# A minibinder for the strand face of a HutD family protein

The surface covered by this binder lies on a HutD family protein from Gammaproteobacteria. It consists mostly of strands, with a short helical stretch and a few loop residues, and mixes charged, polar and hydrophobic side chains.

Target sequence: MSLEIITPEQWQTQRWQNGGGITHQLCRQDDANGMLWRLSIAEVASDGPFSRFDNIDRIILLLTGEGFCLHGVGDNPQVLDAPLMPFSFAGETTIHCSLVNGAVRDFNLMTRRDAVQAQLQVLTISSAVQTLPLSPQTLIYIASGSVNAVLGEKRITLEAQHTLSLIDEAGSVQLSSSDSAQVVYIGLSAKPT

Starting binder: DDDDDEEEMREAIKEMMEKGYSILIRRLPYRNPDGNMERVYLFFYDSNGRLVEARKFIVPFQF

Backbone model:
């Protein structure tokens, strides 16, 4: 059983070689064959290609900025100009990203297709308590506002840009906010064989 | 001691994989933003999926 709070000061940051952006890794789990899943936030400052990741499924959401377009996911570009609207695509897709107007930040979940089952929901948290079931790995990212989390006898206050990581916790977590908050709620588990 | 954590981690992975165990590696940030360090948990499992050993290291972050 493990409970971790990951704050922006702890994010592991890599500048892109082409100078077009920055990737912040929030947390990650591997096995002997490499990445099982990764949670990251990218700051995209210029148009350009996305890196390709074989055997990886991706879920991307706009966090801040006016949006971006993904060229190559289908016959028409996919426009992501609304915050917190999930879009899923295969990591090996050849994609060119163009910015709608200026830099953006996006939220990325990457999972190994044959090994990890993922669920991702965006939730609005209010004063009414919302009870969320836990997965073998649960990740809750605070996109805006402040959230009170109750896990058994533990009481935790989470601020915007905090990530709550819960591993091998049974049961549920209760979320509430004295004001309105938005969270990205992620459940990860091994795929059935 | 701490300077050898990365080498010790690599040796542990090699040894346990040679014994036929599987591994799960959890990578978390450690005292960032100024350092390129991460906290790494290694979990080793036997062929029945039973946890046989867990180890923790603090090593340079590699993206």
């Amino acid at each position: 059983m493990s409970l971790e709070i990951i704050t922006p000061e702890q994010w592991q940051t890599q500048r892109w070689q082409n100078g077009g952006g920055i990737t912040h890794q929030l947390c990650r789990q591997d096995d002997a064959n490499g990445m099982l899943w990764r949670l990251s936030i990218a700051e995209v400052a210029s148009d350009g290609p996305f890196s390709r990741f074989d055997n990886i499924d991706r879920i991307i959401l706009l966090l801040t900025g006016e949006g971006f377009c993904l060229h190559g996911v289908g016959d028409n570009p996919q426009v992501l100009d609304a915050p917190l609207m999930p879009f899923s695509f295969a990591g090996e897709t050849t994609i060119h990203c163009s910015l709608v107007n200026g830099a953006v930040r996006d939220f990325n979940l990457m999972t190994r297709r044959d090994a990890v089952q993922a669920q991702l929901q965006v939730l609005t948290i209010s004063s009414a308590v919302q009870t969320l079931p836990l997965s073998p790995q649960t990740l809750i990212y605070i996109a805006s506002g402040s959230v009170n989390a109750v896990l058994g006898e533990k009481r935790i206050t989470l601020e915007a840009q905090h990530t709550l990581s819960l591993i091998d916790e049974a049961g549920s977590v209760q979320l509430s906010s004295s004001d309105s908050a938005q969270v990205v709620y992620i459940g990860l588990s091994a795929k059935p064989t | 001691d701490d300077d050898d954590d990365e080498e010790e981690m690599r040796e542990a992975i090699k040894e346990m994989m040679e014994k036929g165990y599987s591994i799960l590696i959890r990578r978390l940030p450690y005292r960032n933003p100024d350092g390129n360090m991460e906290r790494v948990y290694l979990f080793f499992y036997d062929s029945n999926g039973r946890l046989v050993e867990a180890r923790k290291f603090i090593v340079p972050f590699q993206f």

The 63-residue starting binder could not be placed on the target with confidence. Each variant was made from the best design so far, called the working design, and compared with it. Mutations always refer to the binder. All structures here are models, so every effect on binding is a prediction rather than a measurement.

## 1. A charge reversal in the first strand

R27→E was predicted to bind worse than the starting binder and was dropped. It turned a positive side chain negative, but neither design had a reliable placement, so no contact could explain the decline.

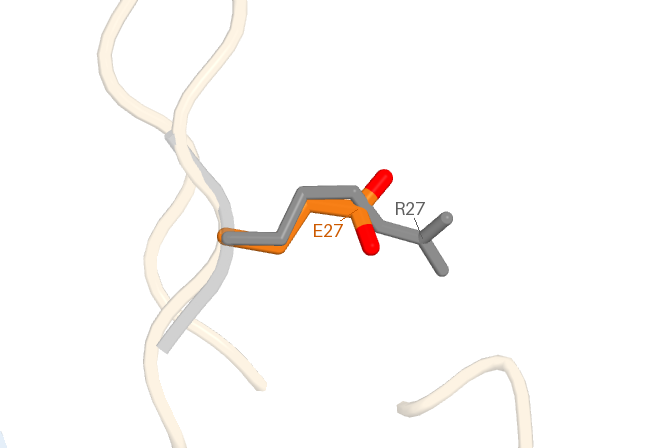
R27→E, with the old binder laid onto the new pose and no target residue near enough to draw; close-ups show old side chains in gray, new ones in orange and target residues in blue. Dashes in these pictures mark polar contacts in a single prediction; the discussion ignores those that don't recur across predictions.

## 2. An aromatic ring near the N-terminus

D2→Y performed about the same in silico and was not kept. Trading an acid for a ring in the binder's opening loop left its placement just as uncertain.

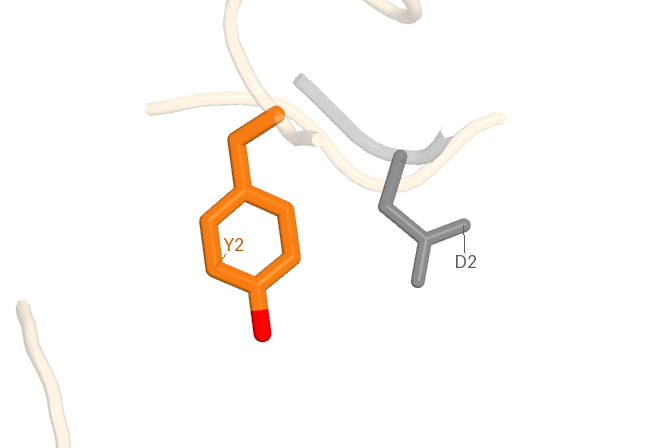
D2→Y, with the old binder laid onto the new pose and no target residue close enough to show.

## 3. Conservative changes in the helix and first strand

D3→E + I23→V + N32→S left the modelled interaction essentially unchanged. The helix acid grew longer and two first-strand side chains shrank, but no convincing binding mode emerged. The starting binder remained the working design.

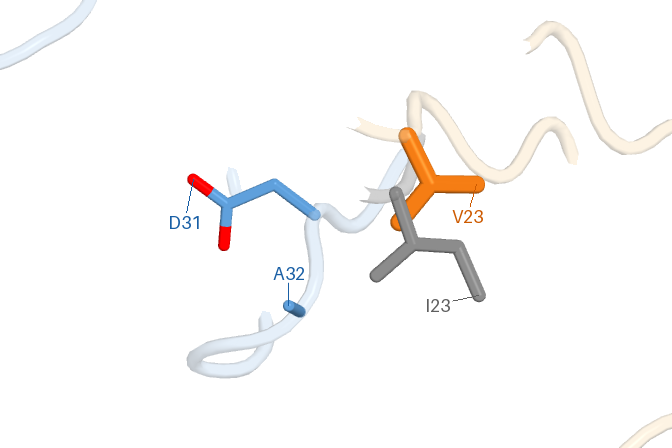
I23→V, shown with target D31 and A32.

## 4. Substitutions across two strands

L24→F + R27→P + E38→Y + Y41→H underperformed in silico and was set aside. Proline removes a backbone hydrogen-bond donor and generally suits strands poorly. With simultaneous changes and no dependable model of the complex, however, the cause stayed open.

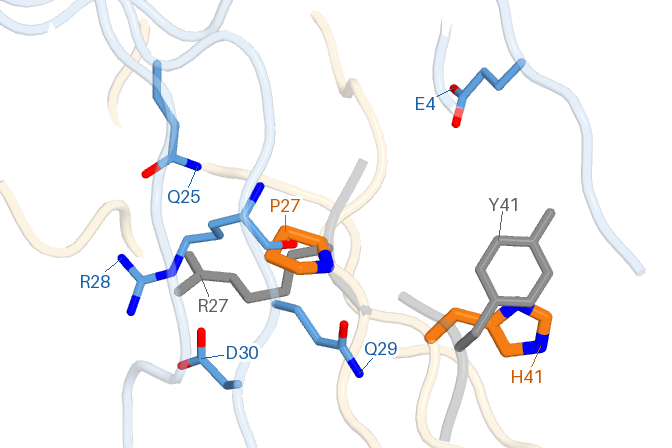
R27→P and Y41→H, with target E4, Q25, R28, Q29 and D30.

## 5. Methionine in the first strand

With R26→M, the modelled interaction got stronger, and this variant became the working design. The binder now had a well-defined position, with M26 resting against target C27, W37 and I167. That hydrophobic patch plausibly suited a flexible, nonpolar side chain better than arginine, whose charge is costly to bury. Beside it, the backbones of binder I25 and R27 hydrogen-bonded to those of target D30 and R28, pairing the two chains.

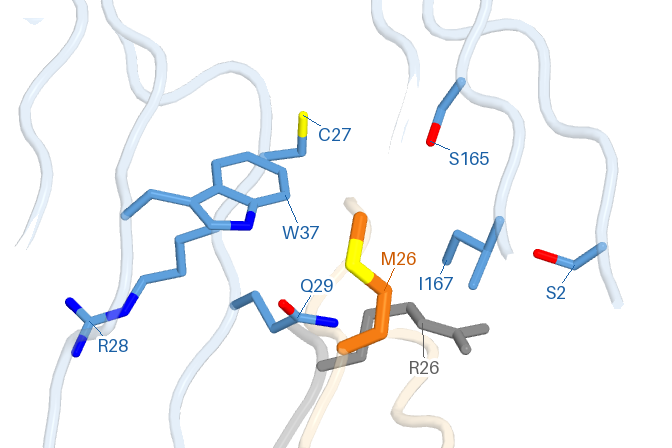
R26→M among target residues including C27, W37 and I167.

## 6. The second strand and the C-terminal loop

N36→S + F61→H was inferior by the score and was discarded. Binder N36 and F61 had both lain against target Q12, and after the change the complex was no longer well defined. A shorter side chain and a smaller, more polar ring may have covered Q12 less well, though their effects could not be separated.

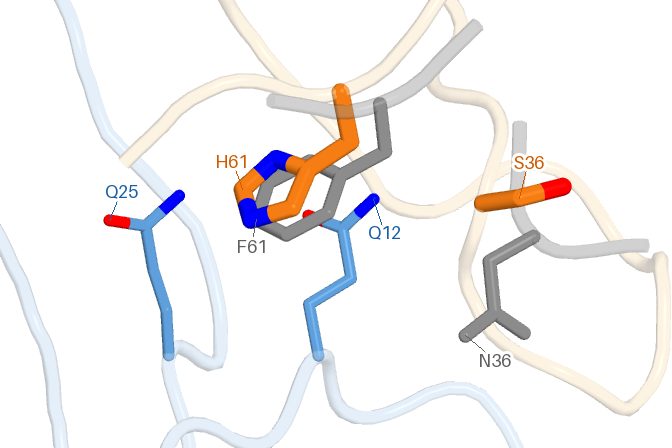
N36→S and F61→H, with target Q12 and Q25.

## 7. One methyl group in the first strand

I25→V was predicted to bind far worse, so isoleucine stayed. Binder I25 had both packed against target D30 and hydrogen-bonded to it through the backbone; with valine, the placement became unreliable. Valine can make the same backbone bond, which suggests that the missing methyl group mattered for packing, either against the target or within the binder.

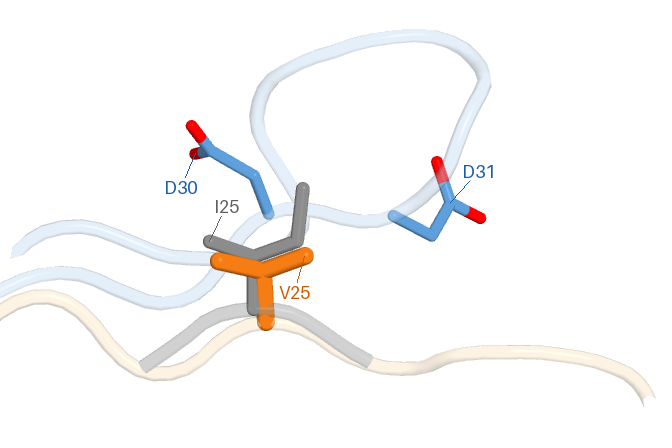
I25→V beside target D30 and D31.

## 8. Smaller side chains in both strands and the tail

I23→V + E38→D + Y45→I + F63→I underperformed badly in silico and was rejected. Binder I23 had rested on target A32, and the terminal F63 on target Q14 and Q25, while binder E38 and Y45 only grazed target Q25 and D168, respectively. The variant had no trustworthy binding mode. Losing the flat F63 ring may have contributed, but no mutation was isolated.

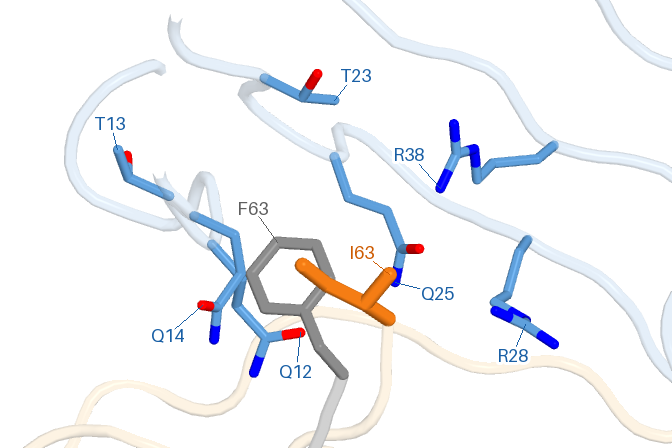
F63→I, with target residues including Q12, Q14 and Q25.

## 9. Adjacent strand positions and a loop

The modelled interaction got weaker with M26→L + R27→Y + N48→K, and the working design stood. Binder M26 had covered the hydrophobic patch, binder R27 had formed a salt bridge with target D30, and binder N48 had no lasting contact. The variant could not be positioned reliably. Branched leucine might fit the patch less well than methionine, though this combination could not establish that.

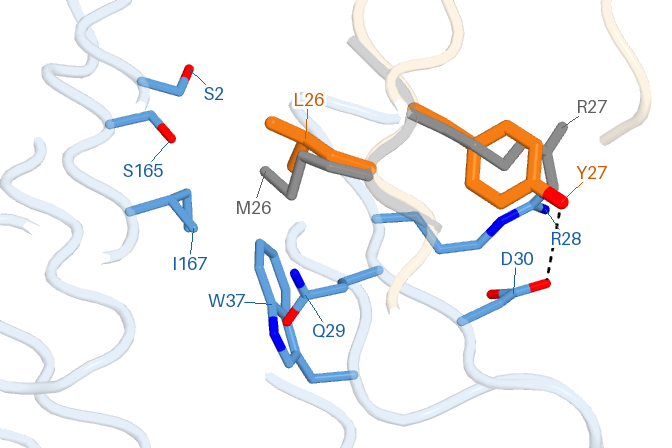
M26→L and R27→Y, with target residues including R28, D30, W37 and I167.

## 10. A position in each strand

I23→V + F43→K outperformed the working design in silico and replaced it. Binder V23 kept isoleucine's contact with target A32. Binder F43 had made no consistent contact, whereas K43 formed a salt bridge with target D168. That charge pair was the likelier source of the gain, although it was not tested alone. The improvement came despite the loss of a hydrogen bond from binder R31 to the backbone of target W11.

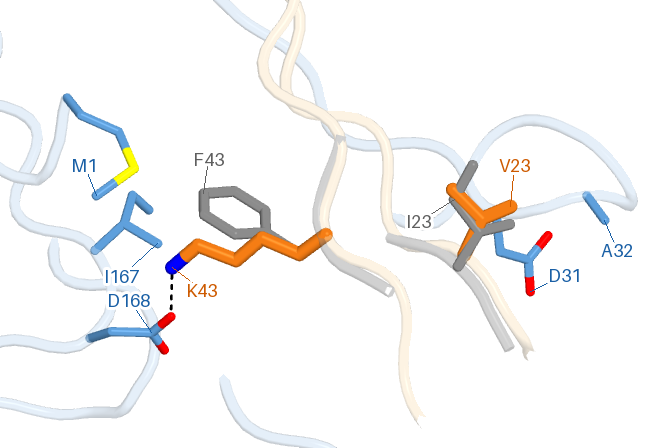
I23→V and F43→K, with target residues including A32, I167 and D168.

## 11. Moving an aromatic ring from tail to strand

K43→W + F61→T was far inferior by the score and was not carried forward. Tryptophan could not reproduce lysine's salt bridge with target D168, and threonine offered much less surface than the ring that had lain on target Q12. Either loss could have left the binding mode uncertain, as it now was.

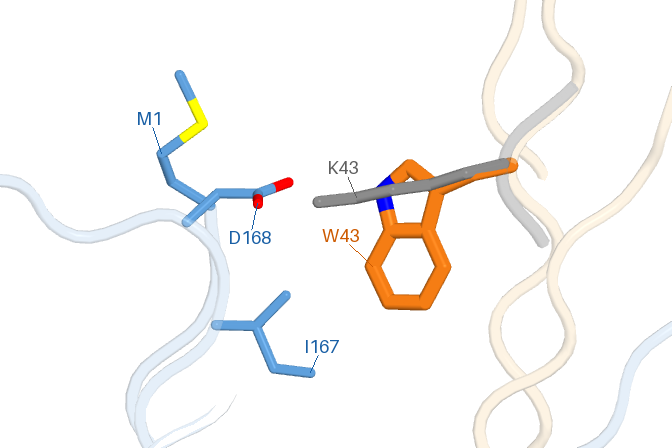
K43→W near target M1, I167 and D168.

## 12. Basic residues in both strands

R27→H + R39→N + K43→Y was predicted to bind worse and was dropped. Binder H27 retained the backbone pairing with target R28 and hydrogen-bonded to target R28 and D30, replacing arginine's salt bridge to D30. Binder N39 lost the salt bridge to target E4. Binder Y43 lost the one to target D168 and merely brushed target S2 and I167, while binder P29 came away from target Q12. Together, the changes suggested that this acidic surface favored positive partners, without showing which pair mattered most.

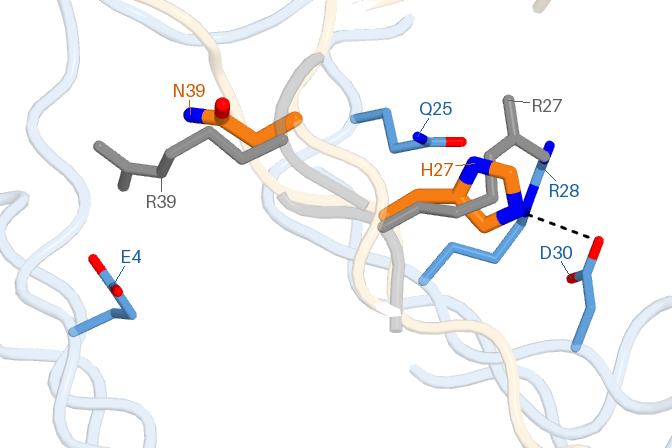
R27→H and R39→N, with target E4, Q25, R28 and D30.

## 13. Polar side chains across the strands

R27→Y + N36→Q + Y41→S proved superior by the score and became the working design. Binder Y27 kept the backbone bond to target R28 and lay against target R28 and D30. It gave up arginine's salt bridge, but also removed a positive charge from beside target R28. Its success in this combination made R27→Y a less likely sole cause of the decline in variant 9.

Binder N36 had by now only skimmed target Q12; the longer Q36 packed against it and hydrogen-bonded to the backbone of target T13. Binder E38 gained a hydrogen bond to target Q25 and a salt bridge to target R28. These gains apparently outweighed the loss of binder Y41's hydrogen bond to target E4 and binder F63's contact with target Q25.

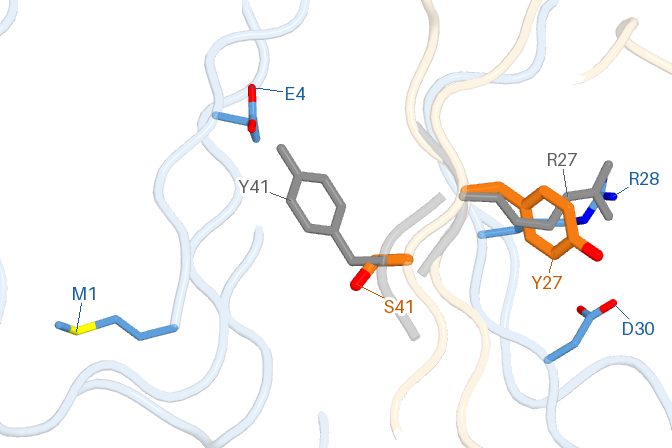
R27→Y and Y41→S, with target M1, E4, R28 and D30.

## 14. The helix and both strands

D4→E + N32→S + M37→L + S41→K was predicted to bind better and was adopted. Binder positions 4 and 32 made no stable target contact before or after, and binder L37 preserved methionine's backbone hydrogen bond to target Q12. Where serine had made no lasting contact, binder K41 formed a salt bridge with target E4 and a hydrogen bond with target S2. Lysine's reach and charge offered the most plausible explanation, though the other mutations may have contributed.

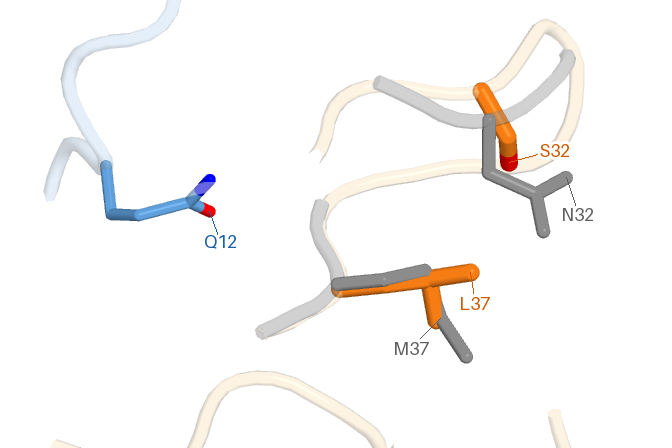
M37→L and N32→S, shown with target Q12.

## 15. Acid to amide in the second strand

E38→Q made the modelled interaction much weaker, and glutamate was retained. The similarly sized but neutral glutamine lost the salt bridge with target R28 and the hydrogen bond with target Q25, which it now hardly reached. Binder P29 and Q36 also lost their packing against target Q12, and Q36 its bond to target T13. The charge at binder position 38 therefore seemed to help seat a wider part of the interface.

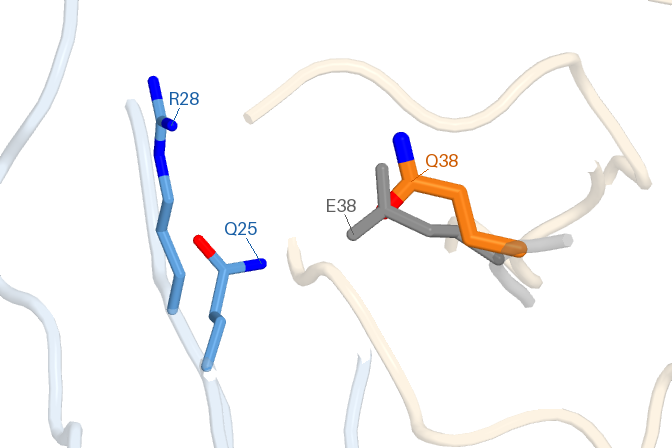
E38→Q, with target Q25 and R28.

## 16. Proline in the second strand

G35→P underperformed by a wide margin in silico and was rejected. Binder G35 had made no persistent target contact, yet the variant lost its defined placement, so direct contacts did not explain the result. Proline's rigid backbone may have distorted the strand leading into binder Q36, L37 and E38.

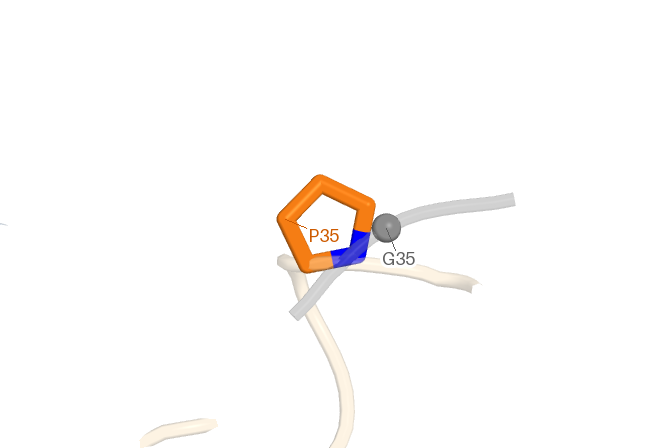
G35→P, with the variant laid onto the earlier design's pose and no target residue close enough to draw.

## The resulting design

Variant 14 was the best overall, with a confidently modelled interface and far better predicted binding than the start. It carried D4→E + I23→V + R26→M + R27→Y + N32→S + N36→Q + M37→L + Y41→K + F43→K.

Final binder: DDDEDEEEMREAIKEMMEKGYSVLIMYLPYRSPDGQLERVKLKFYDSNGRLVEARKFIVPFQF

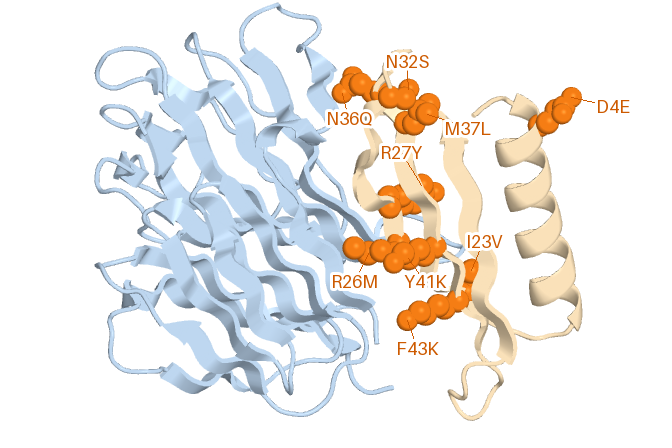
The whole final complex, with the target in pale blue, the binder in pale orange and side chains that differ from the start as orange spheres.

## What the predictions favor

The models favored a binder strand paired through positions 25 and 27 with the backbone of target D30 and R28. Along it, they preferred isoleucine at 25 and methionine at 26, the latter against target C27, W37 and I167. Tyrosine at 27 suited the surface of target R28 and D30.

The second strand supplied complementary charges: glutamate at 38 for target R28 and Q25, basic residues at 39 and 41 for target E4, and lysine at 43 for target D168. Binder P29, Q36, L37 and F61 surrounded target Q12, while binder F63 covered target Q14. Support for these basic and covering residues came from combined mutations or contacts alone, so their individual contributions remained uncertain.

Single mutations gave the clearest warnings. The predictions argued against arginine at binder position 26, shortening I25 to valine, neutralizing E38 and putting proline in place of G35.